# Redesigning a minibinder for a Halieaceae carrier domain

The binder covered a patch on a carrier domain-containing protein from Halieaceae that ran from an acidic helix, dotted with hydrophobic side chains, across a loop and into a short helical turn. The second and third helices of the 94-residue minibinder lay against this surface.

Target sequence: MADYQSCLAFLCELLQKYNRKRVMINENTGLVTDLGLSSLEVMEVIEQIEDHYDISIPLNILPDVNTVADLARKIRDINS

Starting binder: DEEELEKIFEEMAREINRAIKEVIKEFFDYIYENGLKLTPELVIKLIRAIRRAVLKILKRYVKKYGLPEEIVEKWAKFILSILLFYEDYLYALL

Predicted complex (target, then binder):
Amino acid sequence: MADYQSCLAFLCELLQKYNRKRVMINENTGLVTDLGLSSLEVMEVIEQIEDHYDISIPLNILPDVNTVADLARKIRDINS
Amino acid sequence: DEEELEKIFEEMAREINRAIKEVIKEFFDYIYENGLKLTPELVIKLIRAIRRAVLKILKRYVKKYGLPEEIVEKWAKFILSILLFYEDYLYALL
Repeated sequence: MADYQSCLAFLCELLQKYNRKRVMINENTGLVTDLGLSSLEVMEVIEQIEDHYDISIPLNILPDVNTVADLARKIRDINS
Repeated sequence: DEEELEKIFEEMAREINRAIKEVIKEFFDYIYENGLKLTPELVIKLIRAIRRAVLKILKRYVKKYGLPEEIVEKWAKFILSILLFYEDYLYALL
């Protein structure tokens, strides 16, 4: 079972691959607004999370996910 | 040009449709041949297999034709709508 802090740590490390703007990545970082992820990049990130946790993340949650914290909470909830 | 992009999109869409049908067929053939029951774990594997196949095709077309970012975003949103449809449908089987 993944807790919030472990999910957050994993996401911050994963998202460094997409950190073209070299911003500080923390729980408040916006996936689109701060990192500028495209729709394809978001789906790639989701795939990598699914592979790491061996889970399926419903894509219908994406409208509710704006920040790293939002995504971490969804991952925790799916693993709970 | 717009006409050429439409032709490429239709080609990709046909390939995606065939890939989804093949993945689903292979999945259910495997279930029937082995006397398995449809479980949440198997449905999750099917959903992930469909996503993997579809995203792989999109990425191949983006690279092959050097699609501009605006076009890639439009096609990725279309792809997202297809994936949303299949995940809703497949989860409903449980």

All structures and effects on binding came from computation, not experiment. Each mutant was made from the running best and compared with it. Changed residues always belonged to the binder.

## Ile44 to Thr, Leu80 to Ile

Ile44, in helix 2, rested on target Ser56, while Leu80, in helix 3, lay against target Met43 and Leu59. Changing them to Thr and Ile was predicted to be beneficial, and this mutant became the running best. Thr44 stayed on Ser56, and Ile80 kept only Met43. A small polar residue may have suited the serine better, but the two changes could not be separated.

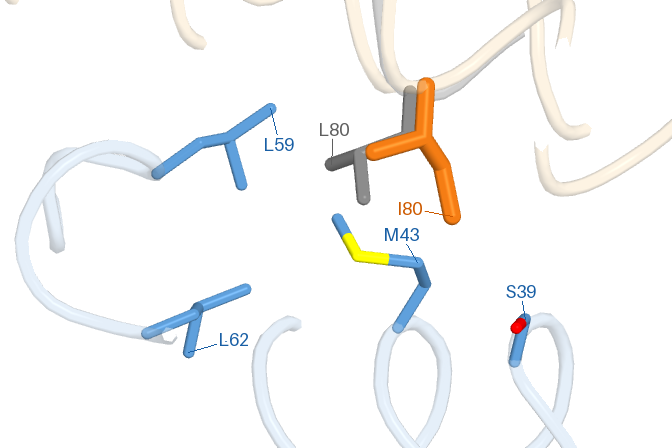
Leu80 to Ile near target Ser39, Met43 and Leu59, with the old side chain gray, the new one orange and target residues blue. These views use one predicted model apiece and draw its polar contacts as dashes; the discussion ignores those that don't recur across predictions.

## Arg48 to Met

Arg48, in helix 2, formed salt bridges with target Glu50, Asp51 and Asp54, hydrogen-bonded to the Ile55 backbone and leaned on Glu50 and Ser56. Methionine was predicted to be neutral and was not kept. It preserved the packing without the polar bonds, suggesting that a long side chain could compensate for the missing charge.

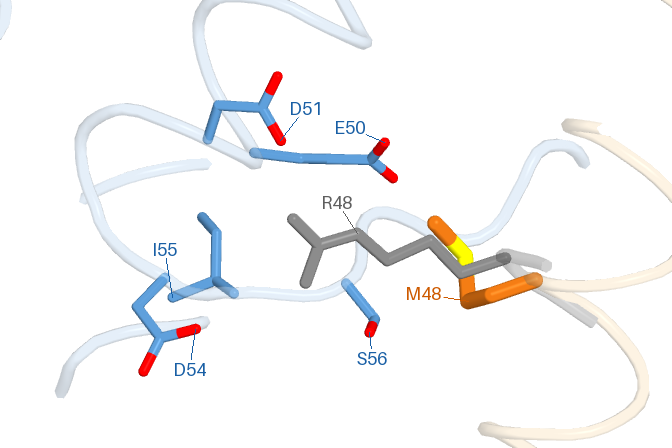
Arg48 to Met beside target Glu50, Asp51, Asp54 and Ser56.

## Glu2 to Arg

Glu2, in helix 1, had no lasting contact with the target. Arginine there was expected to enhance affinity and was carried forward. It made no steady contact either, although binder Leu58 and Val72 now reached target Leu40. Less negative charge may have helped against an acidic target, but no direct contact explained the gain.

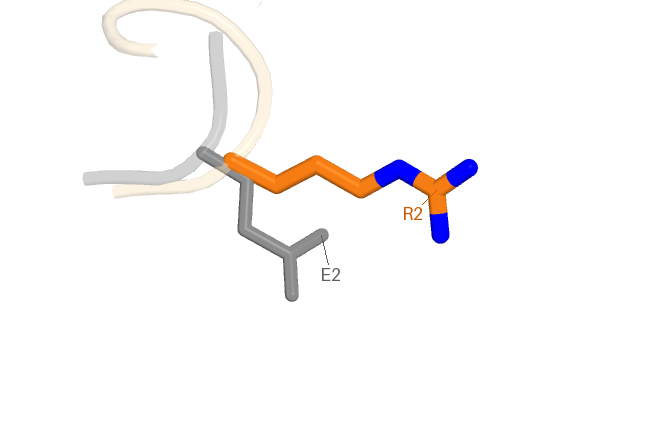
Glu2 to Arg, with no target residue near enough to be drawn.

## Leu83 to Pro

Leu83, in helix 3, only grazed target Leu59. The proline mutant was predicted to be deleterious. Pro83 did sit against Leu59, but binder Leu58 and Val72 let go of target Leu40. Proline lacks the backbone NH that a helix uses for hydrogen bonding, so it probably strained helix 3.

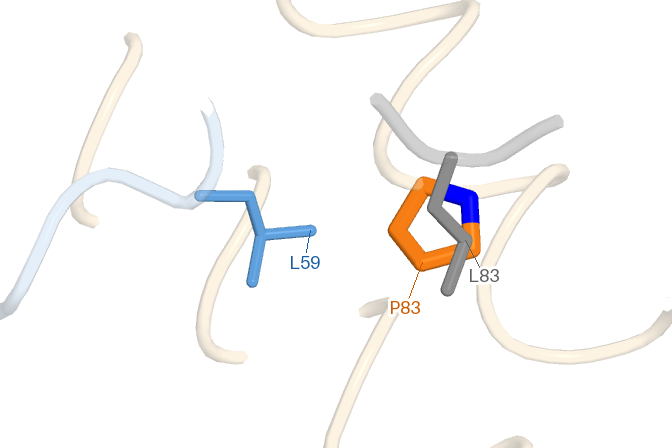
Leu83 to Pro next to target Leu59.

## Lys59 to Ala, Glu87 to Lys

Lys59, in helix 2, paired with target Glu44. Glu87, in helix 3, lay on target Pro58 and Leu59 and hydrogen-bonded to the backbone of Leu59 and Asn60. Alanine and lysine in their places were expected to reduce affinity sharply, and the binder could no longer be placed with confidence. Lysine cannot accept bonds from backbone NH groups as glutamate can, a plausible cause, though the removal of Lys59 may also have counted.

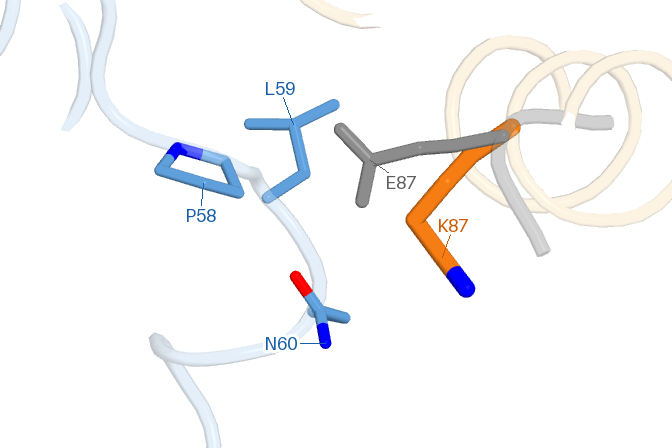
Glu87 to Lys by target Pro58, Leu59 and Asn60.

## Thr44 to Gly

Thr44 touched target Ser56 and Pro58. With glycine, the predicted effect was neutral, so threonine stayed. Gly44 hydrogen-bonded to Ser56 through its backbone, perhaps offsetting the lost packing.

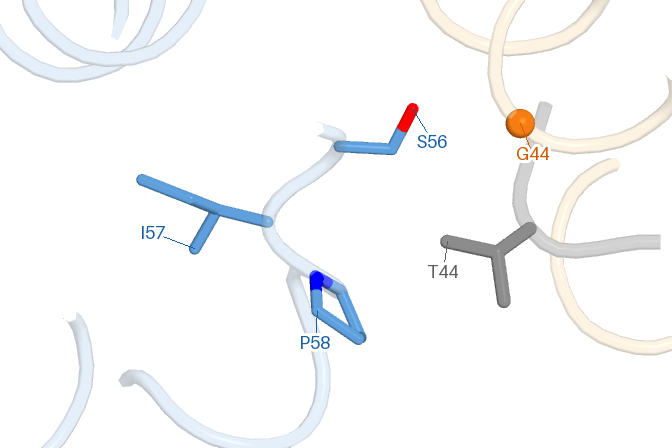
Thr44 to Gly near target Ser56, Ile57 and Pro58.

## Arg52 to Lys, Val72 to Ala, Glu87 to Asp

Arg52, in helix 2, contacted target Glu47 and formed salt bridges with Glu50 and Asp51. In helix 3, Val72 met target Leu40, and Glu87 held the Pro58 to Asn60 turn. Shortening all three was predicted to be deleterious. Lys52 still found acidic partners in Glu47 and Asp51, but Ala72 fell away from Leu40, and Asp87 retained only the bond to the Leu59 backbone. Lost reach from helix 3 seemed the likelier cause.

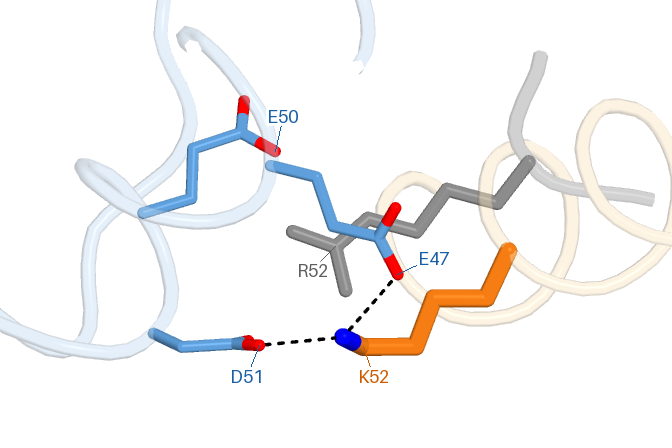
Arg52 to Lys among target Glu47, Glu50 and Asp51.

## Glu73 to Lys, Tyr91 to Trp

Glu73, in helix 3, hydrogen-bonded to both the side chain and backbone of target Ser39, while Tyr91 brushed target Pro58 and Asn60. A large drop in affinity was expected for the lysine and tryptophan pair. Lys73 hardly reached Ser39, and Trp91 had no stable partner. A carboxylate suits the exposed NH groups at the start of a helix, where Ser39 sat, so its loss probably mattered more.

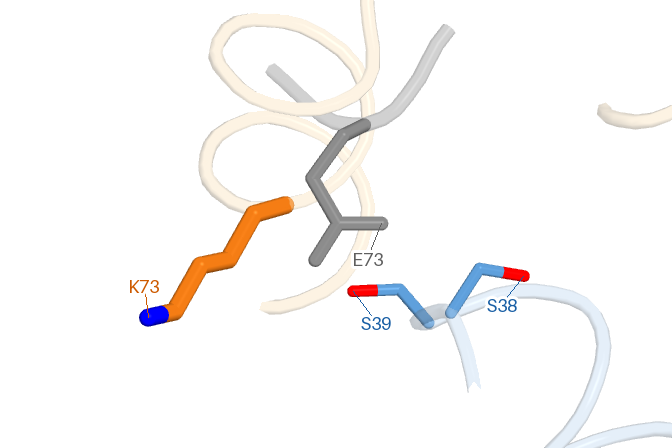
Glu73 to Lys near target Ser38 and Ser39.

## Glu11 to Ala, Arg51 to Lys, Arg52 to Lys

Glu11, in helix 1, lay away from the interface. Arg51, in helix 2, packed against target Met43 and Leu59 and paired with Glu50, while Arg52 engaged target Glu47, Glu50 and Asp51. The three changes together were predicted to be beneficial, giving a new running best.

Lys51 kept Glu50 and Leu59 and added hydrogen bonds to target Ser56 and the Ile57 backbone. Lys52 bridged Glu47 and Asp51, and Ala11 remained out of contact. Lysine's compact amine may have fitted the loop better, and the binder shed another negative charge, but no single change could be credited.

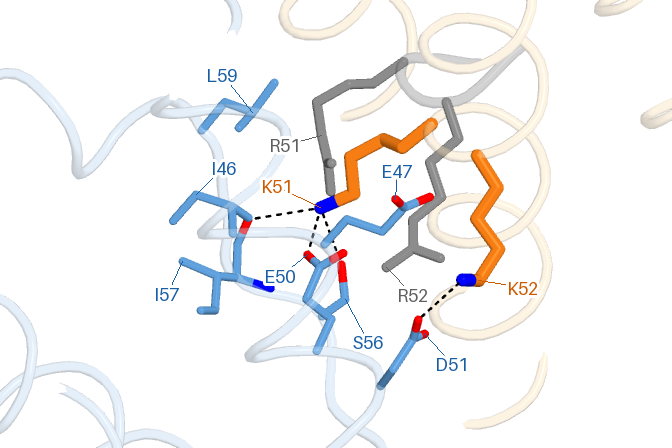
Arg51 to Lys and Arg52 to Lys, with target Glu47, Glu50, Asp51, Ser56, Ile57 and Leu59.

## Thr44 to Gln, Leu83 to Glu, Glu87 to Ser

Thr44 rested on target Ser56, Leu83 on target Leu59, and Glu87 on Pro58 and Leu59, with a bond to the latter's backbone. This mutant was expected to reduce affinity. Gln44 stayed on Ser56, and Glu83 took over the contacts that Ser87 could not make. However, binder Glu73 came off target Ser39, so moving the carboxylate one helical turn may have shifted helix 3.

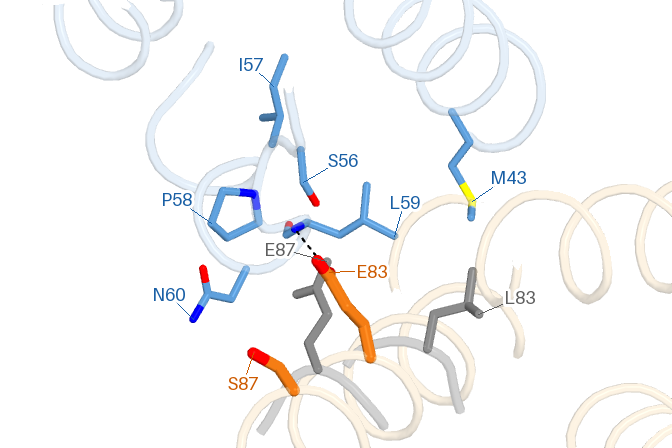
Leu83 to Glu and Glu87 to Ser around target Pro58, Leu59 and Asn60.

## Thr44 to Gly

In the updated running best, Thr44 touched only target Ser56. Glycine was again predicted to be neutral and was not adopted. Its backbone bond to Ser56 reappeared, suggesting that this side chain was dispensable.

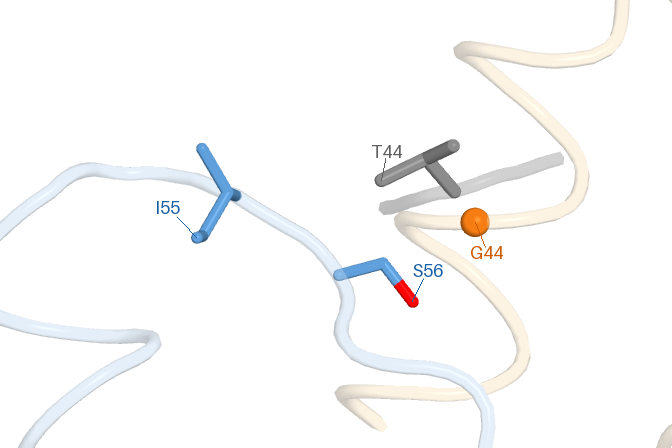
Thr44 to Gly beside target Ile55 and Ser56.

## Leu83 to Ile

Leu83 sat against target Leu59. Isoleucine was expected to leave affinity about the same, and leucine was retained. Ile83 made the same contact, so either hydrophobic shape apparently served.

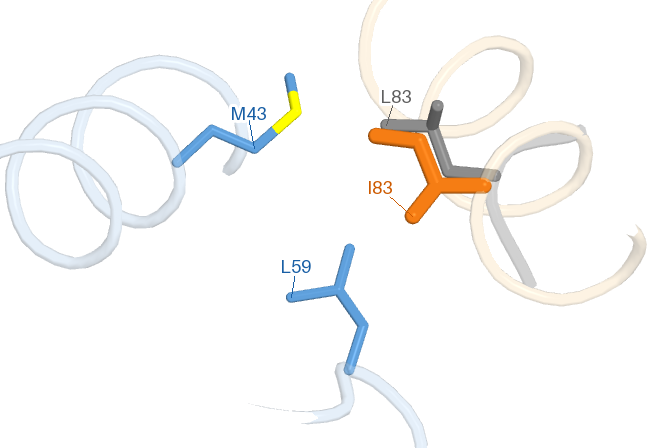
Leu83 to Ile near target Met43 and Leu59.

## Leu55 to Val, Glu73 to Gln, Leu84 to Gln

Leu55, in helix 2, spanned target Met43, Glu44 and Glu47. Glu73 bonded to target Ser39, and Leu84, in helix 3, covered target Leu59 and Asn60. The combination was predicted to be deleterious. Val55 reached only Met43, Gln73 scarcely met Ser39, and Gln84 traded its packing for a hydrogen bond to Asn60. Any of these losses could have contributed.

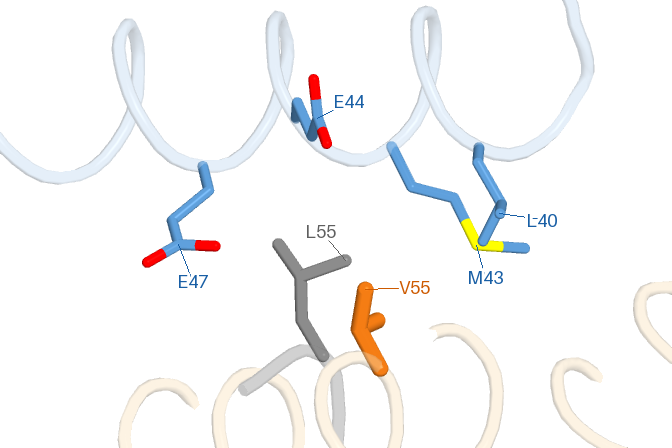
Leu55 to Val facing target Leu40, Met43, Glu44 and Glu47.

## Arg48 to Lys, Leu84 to Tyr, Glu87 to Ile

Arg48 ran along target Asp54 to Ser56, with salt bridges to Asp51 and Asp54 and bonds to the Glu50 and Ile55 backbone. Leu84 and Glu87 lay on the target's Pro58 to Asn60 turn. Affinity was expected to fall steeply with these replacements. Lys48 kept the salt bridges but no longer lay along the loop, and Tyr84 added hydrogen bonds to Leu59 and Asn60. Ile87 lost contact, and binder Glu73 lost its bond to the target Ser39 backbone. Tyrosine's new bonds apparently could not compensate.

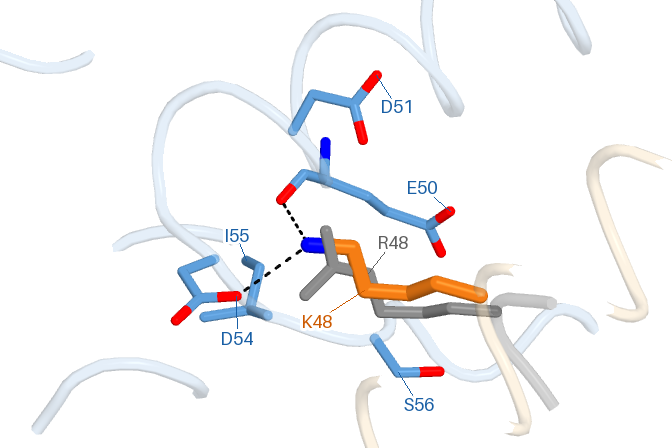
Arg48 to Lys with target Glu50, Asp51, Asp54, Ile55 and Ser56.

## Arg48 to Asn

Arg48 stretched from target Glu50 and Asp51 across the Asp54 to Ser56 loop. Asparagine was predicted to be deleterious. It hydrogen-bonded to Ser56 and the Ile55 backbone but formed no salt bridges. Since uncharged methionine had been tolerated in an earlier background, shorter reach probably mattered along with the lost charge.

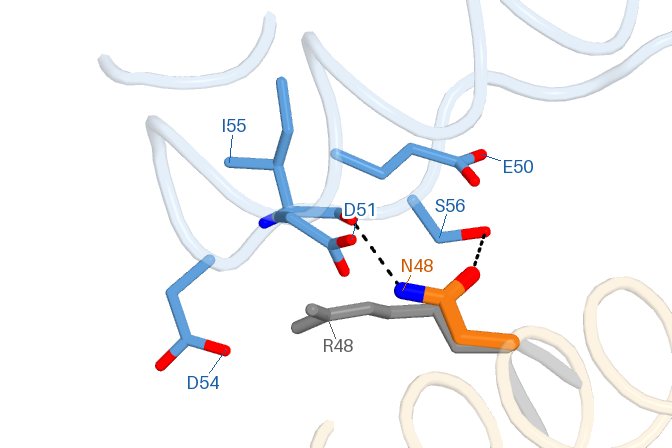
Arg48 to Asn alongside target Asp51, Asp54, Ile55 and Ser56.

## Leu55 to Lys, Glu73 to Asp, Glu87 to Val

Leu55 covered target Met43, Glu44 and Glu47, while Glu73 and Glu87 bonded to the target backbone at Ser39 and Leu59. The mutant was predicted to be strongly deleterious. Lys55 stayed on Met43 and paired with Glu47, which binder Lys52 gave up. Asp73 reached the Ser39 side chain but not its backbone, and Val87 held nothing steadily. Losing the backbone bonds at both ends of the site was a likely cause.

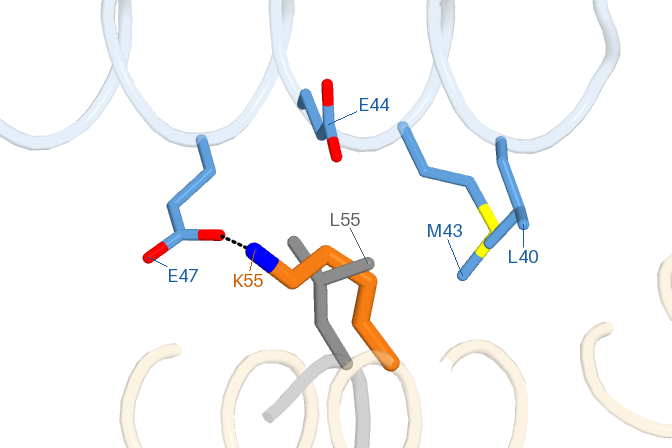
Leu55 to Lys opposite target Met43, Glu44 and Glu47.

## Lys51 to Asn, Leu55 to Thr

Lys51 engaged target Glu50, Ser56, Ile57 and Leu59, and Leu55 rested on target Met43, Glu44 and Glu47. Asparagine and threonine were expected to reduce affinity greatly. Asn51 merely skimmed Met43 and Leu59, and Thr55 did the same at Leu40 and Met43. Both were probably too short to fill the middle of the interface.

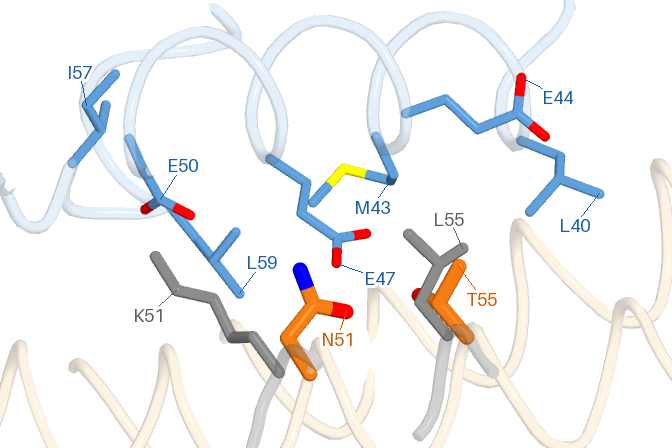
Lys51 to Asn and Leu55 to Thr near target Leu40, Met43, Glu50 and Leu59.

## Leu55 to Ile, Glu73 to Pro, Lys77 to Tyr

Leu55 lay across target Met43, Glu44 and Glu47. Glu73 bonded to target Ser39, which Lys77, also in helix 3, touched only lightly. The predicted effect was severely deleterious. Ile55 kept Met43 alone, Pro73 lost the Ser39 bonds, and Tyr77 found no steady partner. Proline may also have distorted the helix.

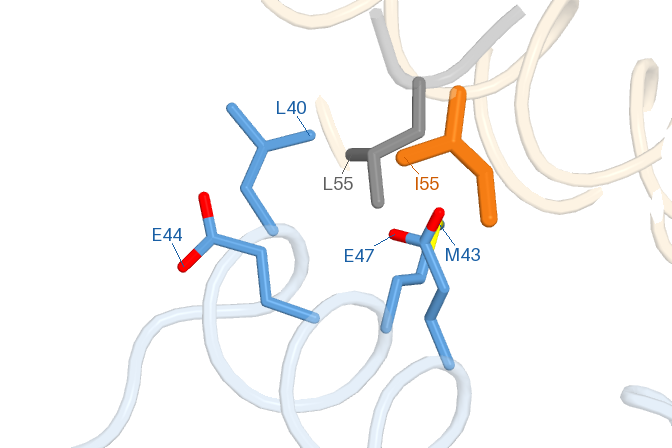
Leu55 to Ile by target Leu40, Met43, Glu44 and Glu47.

## What the predictions favored

The best design carried Glu2 to Arg, Glu11 to Ala, Ile44 to Thr, Arg51 to Lys, Arg52 to Lys and Leu80 to Ile. Its interface was modelled confidently, and its predicted binding was far better than that of the starting binder.

Final binder: DREELEKIFEAMAREINRAIKEVIKEFFDYIYENGLKLTPELVTKLIRAIKKAVLKILKRYVKKYGLPEEIVEKWAKFIISILLFYEDYLYALL

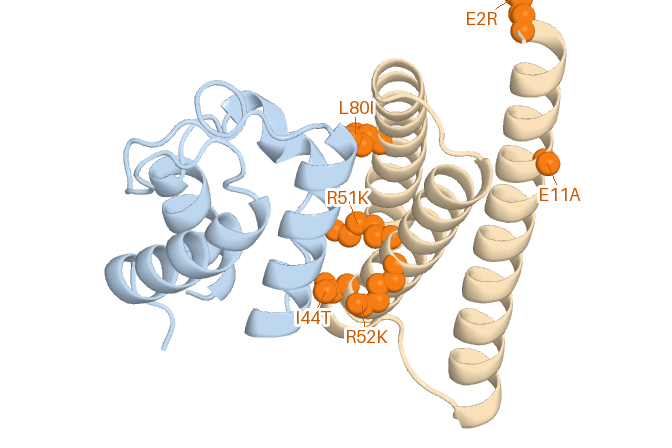
The final complex, with the target pale blue, the binder pale orange and side chains that differ from the start as orange spheres.

The predictions favored a hydrophobic center, with binder Leu55 and Ile80 on target Met43, Leu58, Val72 and Ala76 on target Leu40, and Leu83 and Leu84 on target Leu59. Long basic side chains at binder positions 48, 51, 52 and 59 faced the target's acidic residues, although methionine also served at 48. Position 44 tolerated glycine, position 83 tolerated isoleucine, and less negative charge on helix 1 accompanied predicted gains.

Binder Glu73 and Glu87 appeared to anchor the two ends of the site, bonding to the target backbone at Ser39 and Leu59. Every mutant that replaced either one, or Leu55, was predicted to be deleterious, though each carried other changes too. The predictions argued against shortening or recharging those glutamates, putting short polar residues at 48, 51 or 55, and placing proline in helix 3.